# Variants of a helical minibinder against a DUF4760 domain-containing protein

The target was a DUF4760 domain-containing protein.

Target sequence: MEKETWALLGAAAAVAAPLIFNTVKEAVWETKKRKREERHIVIQLIFLLDNYISQCEFLSYNEGIYDPQLEYKVTAYEKPDLRLSSIKGDFKYLDADLLYRLHSIDSKRAQVISELSNLDDSYFEDAPDCTGYYAKRQELYAKHGLYVINLSEDICRKFKIKHVSWDGGFNPATSIREQLTQIRASRSRAKLRSMERYAKRVAEKQRKLIQS

Starting binder: MTKEEALFKDFVQKFQALKELKAKVAEAMKSGDKDALLKAYDEHDEKKNEINAEFSKDYLEAKASE

The predicted pose of the binder on its target:
Amino acid sequence: MEKETWALLGAAAAVAAPLIFNTVKEAVWETKKRKREERHIVIQLIFLLDNYISQCEFLSYNEGIYDPQLEYKVTAYEKPDLRLSSIKGDFKYLDADLLYRLHSIDSKRAQVISELSNLDDSYFEDAPDCTGYYAKRQELYAKHGLYVINLSEDICRKFKIKHVSWDGGFNPATSIREQLTQIRASRSRAKLRSMERYAKRVAEKQRKLIQS
Amino acid sequence: MTKEEALFKDFVQKFQALKELKAKVAEAMKSGDKDALLKAYDEHDEKKNEINAEFSKDYLEAKASE
Repeated sequence: MEKETWALLGAAAAVAAPLIFNTVKEAVWETKKRKREERHIVIQLIFLLDNYISQCEFLSYNEGIYDPQLEYKVTAYEKPDLRLSSIKGDFKYLDADLLYRLHSIDSKRAQVISELSNLDDSYFEDAPDCTGYYAKRQELYAKHGLYVINLSEDICRKFKIKHVSWDGGFNPATSIREQLTQIRASRSRAKLRSMERYAKRVAEKQRKLIQS
Repeated sequence: MTKEEALFKDFVQKFQALKELKAKVAEAMKSGDKDALLKAYDEHDEKKNEINAEFSKDYLEAKASE
């Protein structure tokens, strides 16, 4: 190579090196900005998820409210609300899988509402108590709450954030799992008690027939 | 914390405090004594109904005061 060719290669390198360095520097800065923006959104999201989970916990315990004026049970609370629109920040900074799972919360809630609205009349045969309906409602919101809890735990694990509100025995997952066990036990107890009442009525009718 | 949220928290806490009566039901279930099991269920149901009635009263009063 001639002296002039080496000088041109040196000059080209001198121009290219600063451009490459600035491009790398800008990429690093943008990556740090994206991480900061994502963490800002995630912190807000964890608080909204905690509130949503508390609403699901209440719904998993709610057996309806007897209104003495209506002489019928009404619901105390219609449905949980996540209110994602209250978050400040651009959701494009969130991981795509996380964003998908967040939007699935609304879809799964809609499935709960749809399932409840499609229950046949047998769930209301013991009106005004409607125990079948409320037991089903409790079960569905308990399972929905556990889904959201699993998502919240995954987020906290990924971003190394602790649930301060869940310390000291205020773990909603434990509460909801225990409630699911009680809903199943209550069904078994109702069956046993119905069988016992029927057996007592049969025995009483036999005694009255013998006495007559 | 709103009145409604406070009522919800109080309700859940009272239901969770049924743990002792829930344990009696579980013990009676292991024993196989049907009379003991029904008695344990009745004690649990009586307390549960008391909690529900108190919540219903408090919730309806809170709604009426709005």

Structures and outcomes alike were computed rather than measured, with each effect reflecting how a prediction model rated the interface.

## Aromatic and polar contacts on both helices

Round 1 gave the binder valine in place of Phe15, serine in place of Lys48 and alanine in place of Ser56. On the target, the old residues had respectively rested on Tyr61, formed a salt bridge with Glu63 and touched Ile65. The variant scored below the parent sequence and could not be placed reliably. Shrinking three contacting side chains probably removed too much interface.

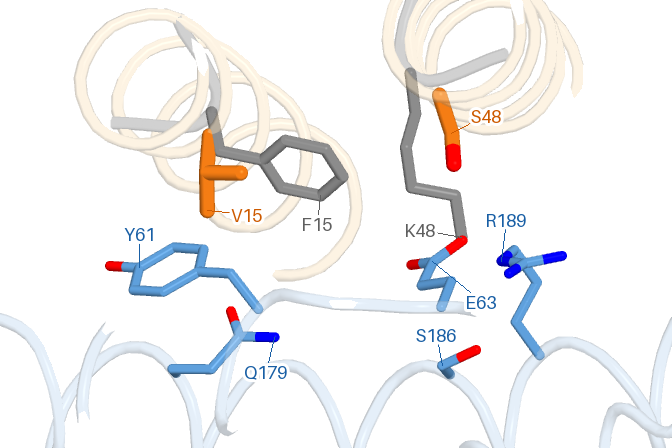
Serine in place of Lys48 and valine in place of Phe15, overlaid on the parent pose near target Tyr61 and Glu63, with old side chains gray, new ones orange and target residues blue. Only one of the repeated predictions is pictured each time, with dashes for its possible hydrogen bonds; the description keeps to bonds found in a majority of the models.

Round 2 put tyrosine in place of both Phe8 and Phe55, and alanine in place of Asn49, which had no steady partner. Both rings had met target Phe58, the first also touching Tyr77 and the second Ile65. This was a poorer predicted binder, with an uncertain pose. Burying a hydroxyl may have been costly, though the round could not say where.

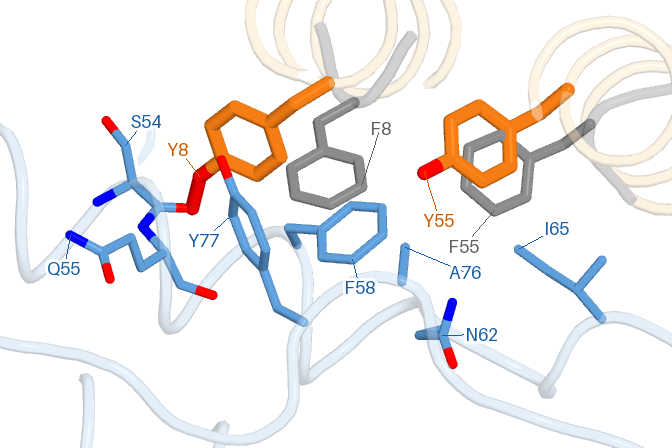
Tyrosine in place of Phe8 and Phe55, near target Phe58, Ile65 and Tyr77.

In round 3, valine in place of Gln16 removed a hydrogen bond to target Ser175. It scored about level with the parent sequence, which was retained. The valine only grazed target Tyr61 and Ser175, while binder Leu38 gained contact with target Arg193. The hydrogen bond seemed dispensable.

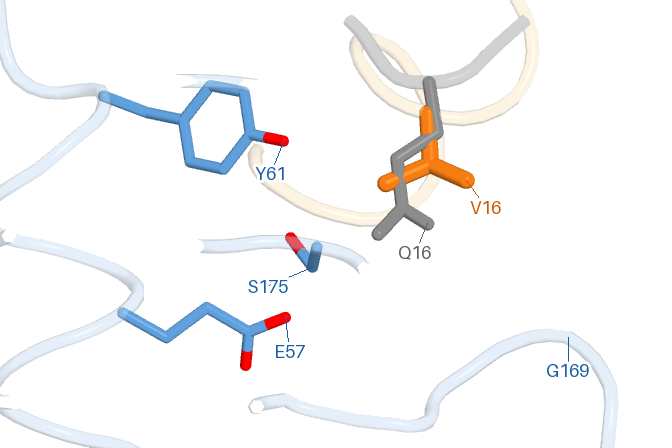
Valine in place of Gln16, near target Tyr61 and Ser175.

Round 4 combined tyrosine in place of Lys22, tryptophan in place of Tyr41 and isoleucine in place of Ser56, whose target partners had been Gln182, Arg189 and Ile65, respectively. Predicted binding was poorer, and no dependable pose emerged. All three replacements were bulkier, so crowding was a plausible cause.

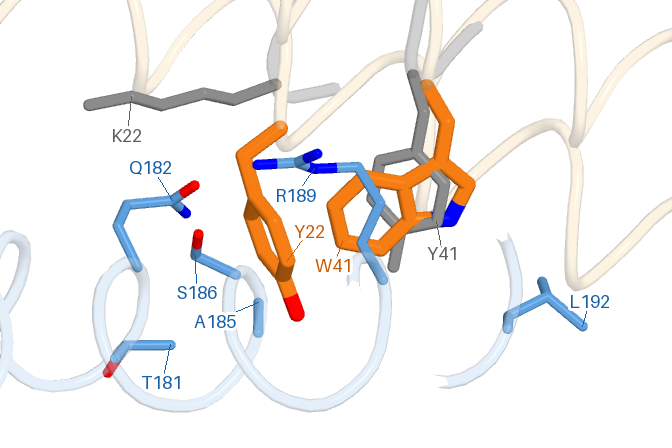
Tryptophan in place of Tyr41 and tyrosine in place of Lys22, overlaid on the parent pose near target Gln182 and Arg189.

## The hydrophobic patch around target Phe58 and Ile65

Round 5 tried lysine in place of Leu60, which had lain against target Ile65. The mutant scored below the parent sequence. Its placement was uncertain, but a charged side chain was probably an unsuitable cover for a nonpolar isoleucine.

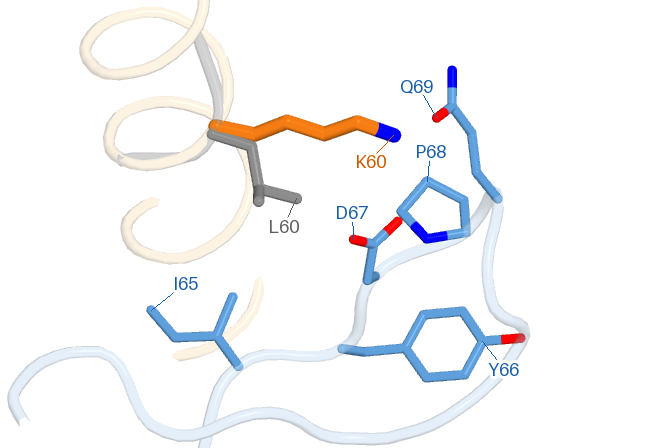
Lysine in place of Leu60, overlaid on the parent pose near target Ile65 and Asp67.

Round 6 introduced leucine in place of Glu4, tyrosine in place of Phe11 and valine in place of Leu37. Phe11 had nestled among target Phe58, Tyr61 and Asn62, whereas the other two had only brushed target Ala76 and Leu192. The result was a poorer predicted binder without a settled pose. Its closer involvement made position 11 the likeliest cause, though it was not isolated.

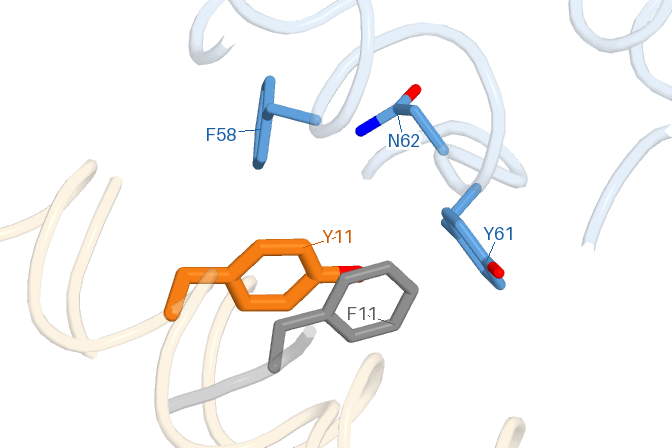
Tyrosine in place of Phe11, among target Phe58, Tyr61 and Asn62.

Round 7 carried asparagine in place of Phe8, isoleucine in place of Asp42 and glutamine in place of Lys48. The ring had contacted target Phe58 and Tyr77, and the charged residues had paired with target Arg193 and Glu63. This variant scored below the parent sequence and was not docked convincingly. Losing the ring, the salt bridges or both could have been responsible.

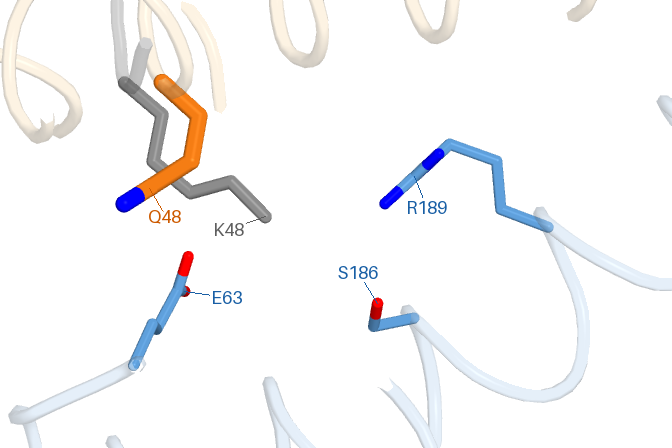
Glutamine in place of Lys48, overlaid on the parent pose near target Glu63 and Arg189.

Round 8 had isoleucine in place of Phe11, the ring beside target Phe58, Tyr61 and Asn62. It was a poorer predicted binder, with no trustworthy pose. Hydrophobicity alone seemed insufficient here, perhaps because a short, branched side chain could not fill the space of a flat ring.

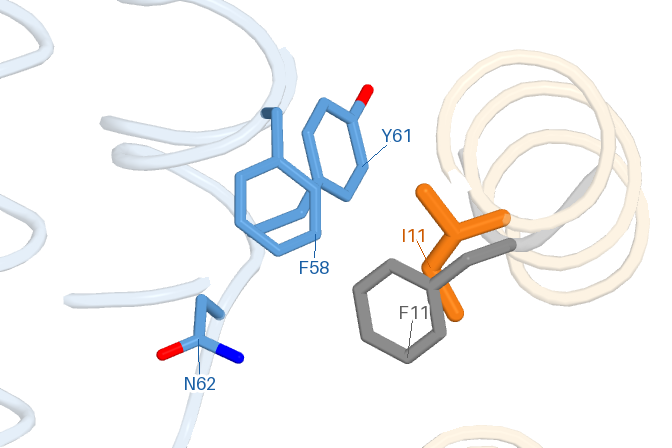
Isoleucine in place of Phe11, overlaid on the parent pose near target Phe58, Tyr61 and Asn62.

Round 9 isolated tyrosine in place of Phe8, the neighbor of target Phe58 and Tyr77. Predicted binding was essentially unchanged, and the parent sequence stayed. Tyrosine kept both contacts, suggesting room for its hydroxyl and pointing to the other mutations, or the combination, as the trouble in round 2.

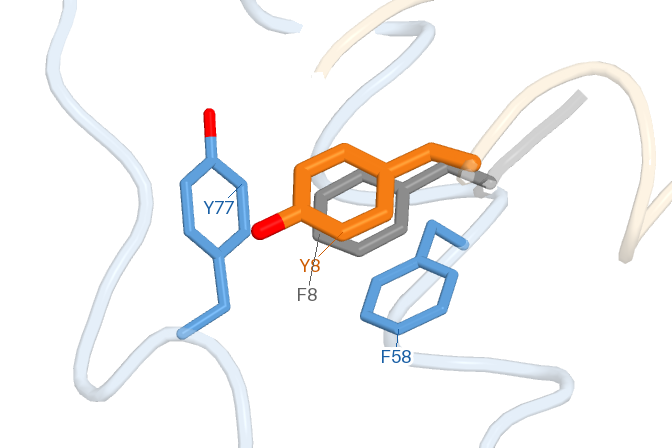
Tyrosine in place of Phe8, beside target Phe58 and Tyr77.

Round 10 brought leucine in place of Phe8, alanine in place of Gln16 and lysine in place of Asn52. These altered the ring against target Phe58 and Tyr77 and the hydrogen-bond partners of target Ser175 and Glu63. The design scored below the parent sequence, its pose unresolved. Since Gln16 had proved replaceable, suspicion fell mainly on positions 8 and 52.

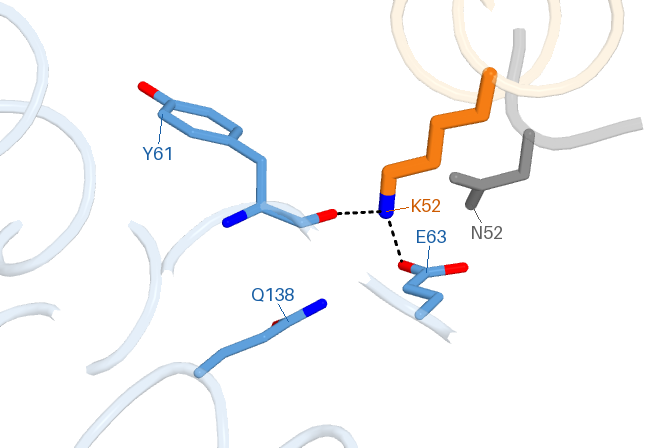
Lysine in place of Asn52, near target Tyr61 and Glu63.

## Across target Tyr61, Ile65 and the Gln182 helix

Round 11 put aspartate in place of Glu4, methionine in place of Val12 and tryptophan in place of His44. The valine had sat against target Glu57 and Tyr61, while the other two had skimmed target Ala76 and Gln182. This was a far better predicted binder and became the parent sequence.

Met12 kept the valine's contacts and reached target Phe58, Trp44 settled against target Gln182, and Asp4 had no steady partner. Binder Lys22 and Val25 also engaged target Gln182, through a backbone hydrogen bond and packing, respectively. Binder Gln16 gained contact with target Phe170 but lost its bond to Ser175, and binder Asp45 lost its salt bridge to target Arg189. Fuller packing by the two larger side chains probably helped, although no single mutation could be credited.

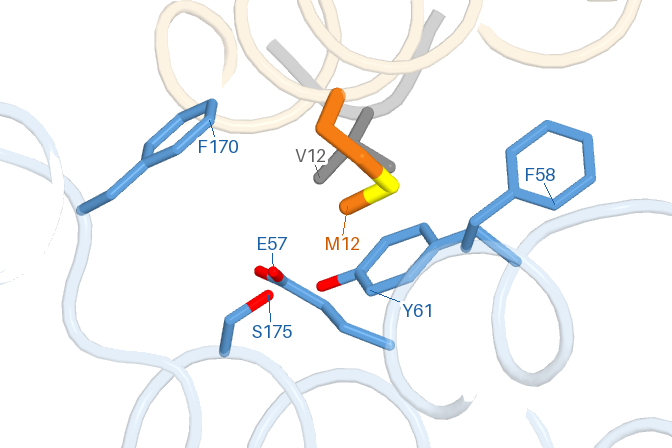
Methionine in place of Val12, near target Glu57, Phe58 and Tyr61.

Round 12 tried glutamate in place of Asp42, methionine in place of Ser56 and phenylalanine in place of Leu60. The aspartate had bridged target Arg189 and Arg193, and the others had touched target Ile65. The variant scored far below the new parent sequence and lacked a reliable pose. Extra bulk may have crowded the isoleucine, or the longer acid may have fitted the arginines badly.

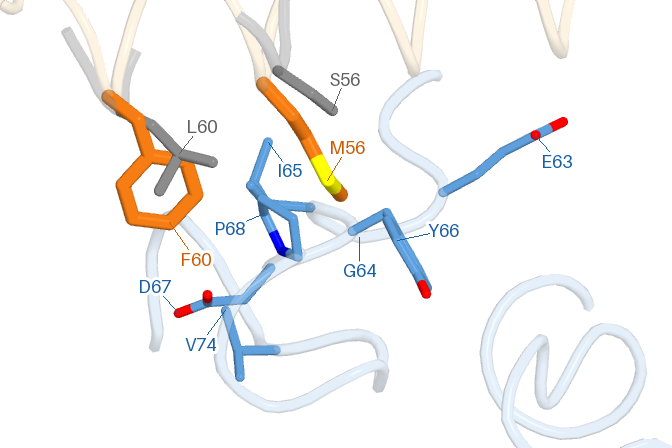
Phenylalanine in place of Leu60 and methionine in place of Ser56, overlaid on the parent pose near target Ile65 and Asp67.

Round 13 placed leucine in place of Ala26, which had made only glancing contact with target Thr181. Predicted binding was far poorer, and the complex could not be modelled with confidence. The alanine probably faced a gap too narrow for leucine.

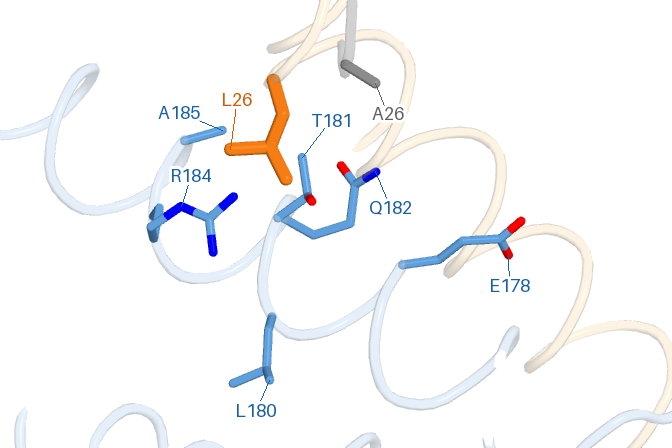
Leucine in place of Ala26, overlaid on the parent pose near target Thr181 and Gln182.

Round 14 introduced histidine in place of Gln16, which by then touched target Phe170 and hydrogen-bonded to the backbone of Gly169. It scored above the parent sequence and replaced it. His16 stayed against Phe170 and formed a hydrogen bond to target Glu57, although binder Leu37 lost contact with target Ala185. A polar ring plausibly suited a site between an aromatic residue and an acid.

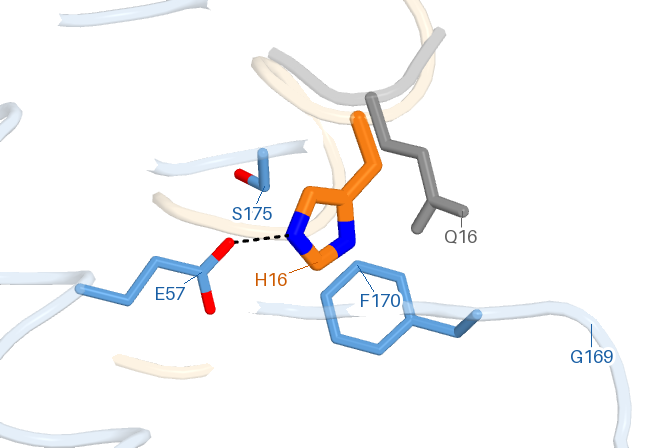
Histidine in place of Gln16, near target Glu57 and Phe170.

Round 15 combined tyrosine in place of Phe15, glutamate in place of Val25 and isoleucine in place of Lys34, which had respectively contacted target Tyr61, Gln182 and Leu192. A far poorer predicted binder resulted. Tyr15 kept its partner, but Glu25 and Ile34 had none, and binder Lys22 lost its interactions with target Tyr61 and Glu178. The cost likely came from loosening along the target helix, though the mutations were not separated.

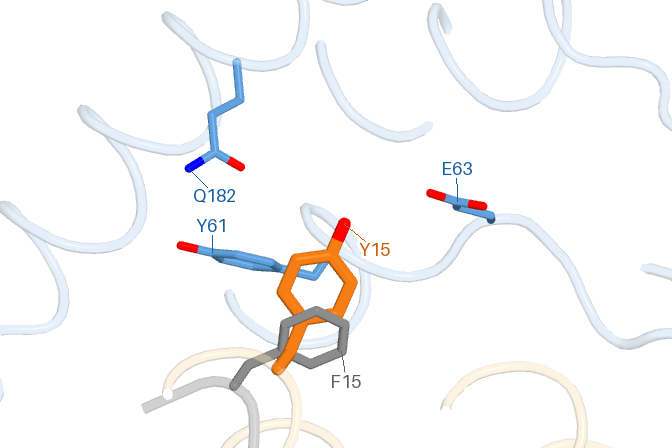
Tyrosine in place of Phe15, near target Tyr61, Glu63 and Gln182.

Round 16 isolated alanine in place of Asn49, which lay just within reach of target Glu63. This scored below the parent sequence. The alanine's equally faint contact offered no explanation. Elsewhere, binder Tyr41, Asp45 and Asn52 gained contacts, while binder Lys22 lost hydrogen bonds to target Tyr61 and Gln182 and packing against Glu178, so the effect may have been indirect.

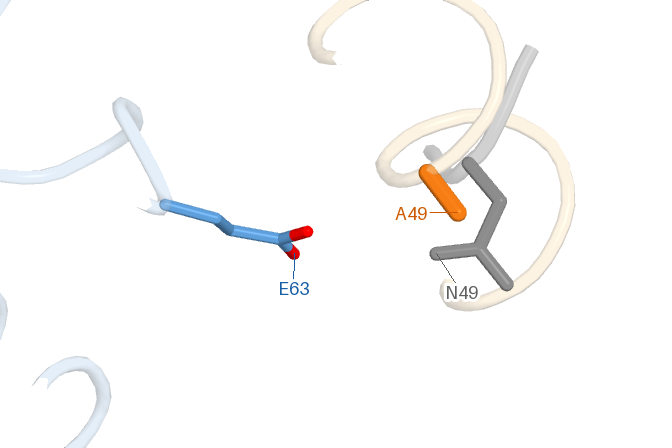
Alanine in place of Asn49, near target Glu63.

## The whole interface

The best design came from round 14 and scored far above the start, with a confidently predicted interface. It carried aspartate in place of Glu4, methionine in place of Val12, histidine in place of Gln16 and tryptophan in place of His44.

Final binder: MTKDEALFKDFMQKFHALKELKAKVAEAMKSGDKDALLKAYDEWDEKKNEINAEFSKDYLEAKASE

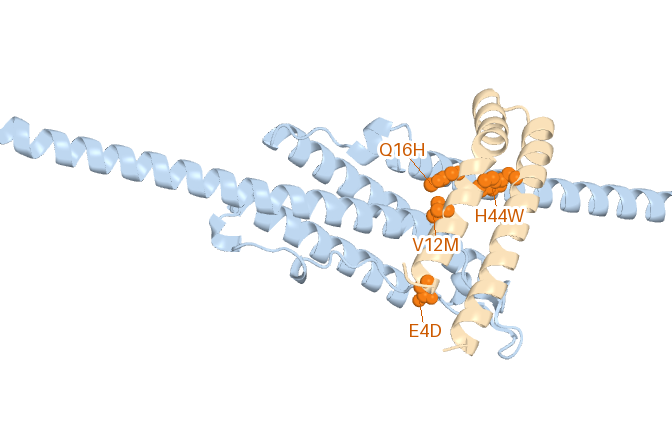
The final complex, with the target pale blue, the binder pale orange and side chains that differ from the start as orange spheres.

On the binder's first helix, the predictions favored aromatic rings at 8, 11 and 15 around target Phe58 and Tyr61, with tyrosine tolerated at 8, and histidine at 16 between target Glu57 and Phe170. Methionine at 12 and, on the second helix, tryptophan at 44 were favored as part of a set. Binder Phe55, Tyr59, Leu60 and a small Ser56 covered target Ile65, while binder Val25, Leu38 and Tyr41 lined the target helix bearing Gln182. The best model also paired binder Lys22 with target Glu178, Asp42 with target Arg189 and Arg193, and Lys48 and Asn52 with target Glu63, though none of these was tested alone.

Judged by single mutations, the predictions disfavored isoleucine at 11, the bulk of leucine at 26, alanine at 49 and a charged lysine at 60. They favored preserving the aromatic core and its flanking polar pairs, and treating even lightly contacting positions with care.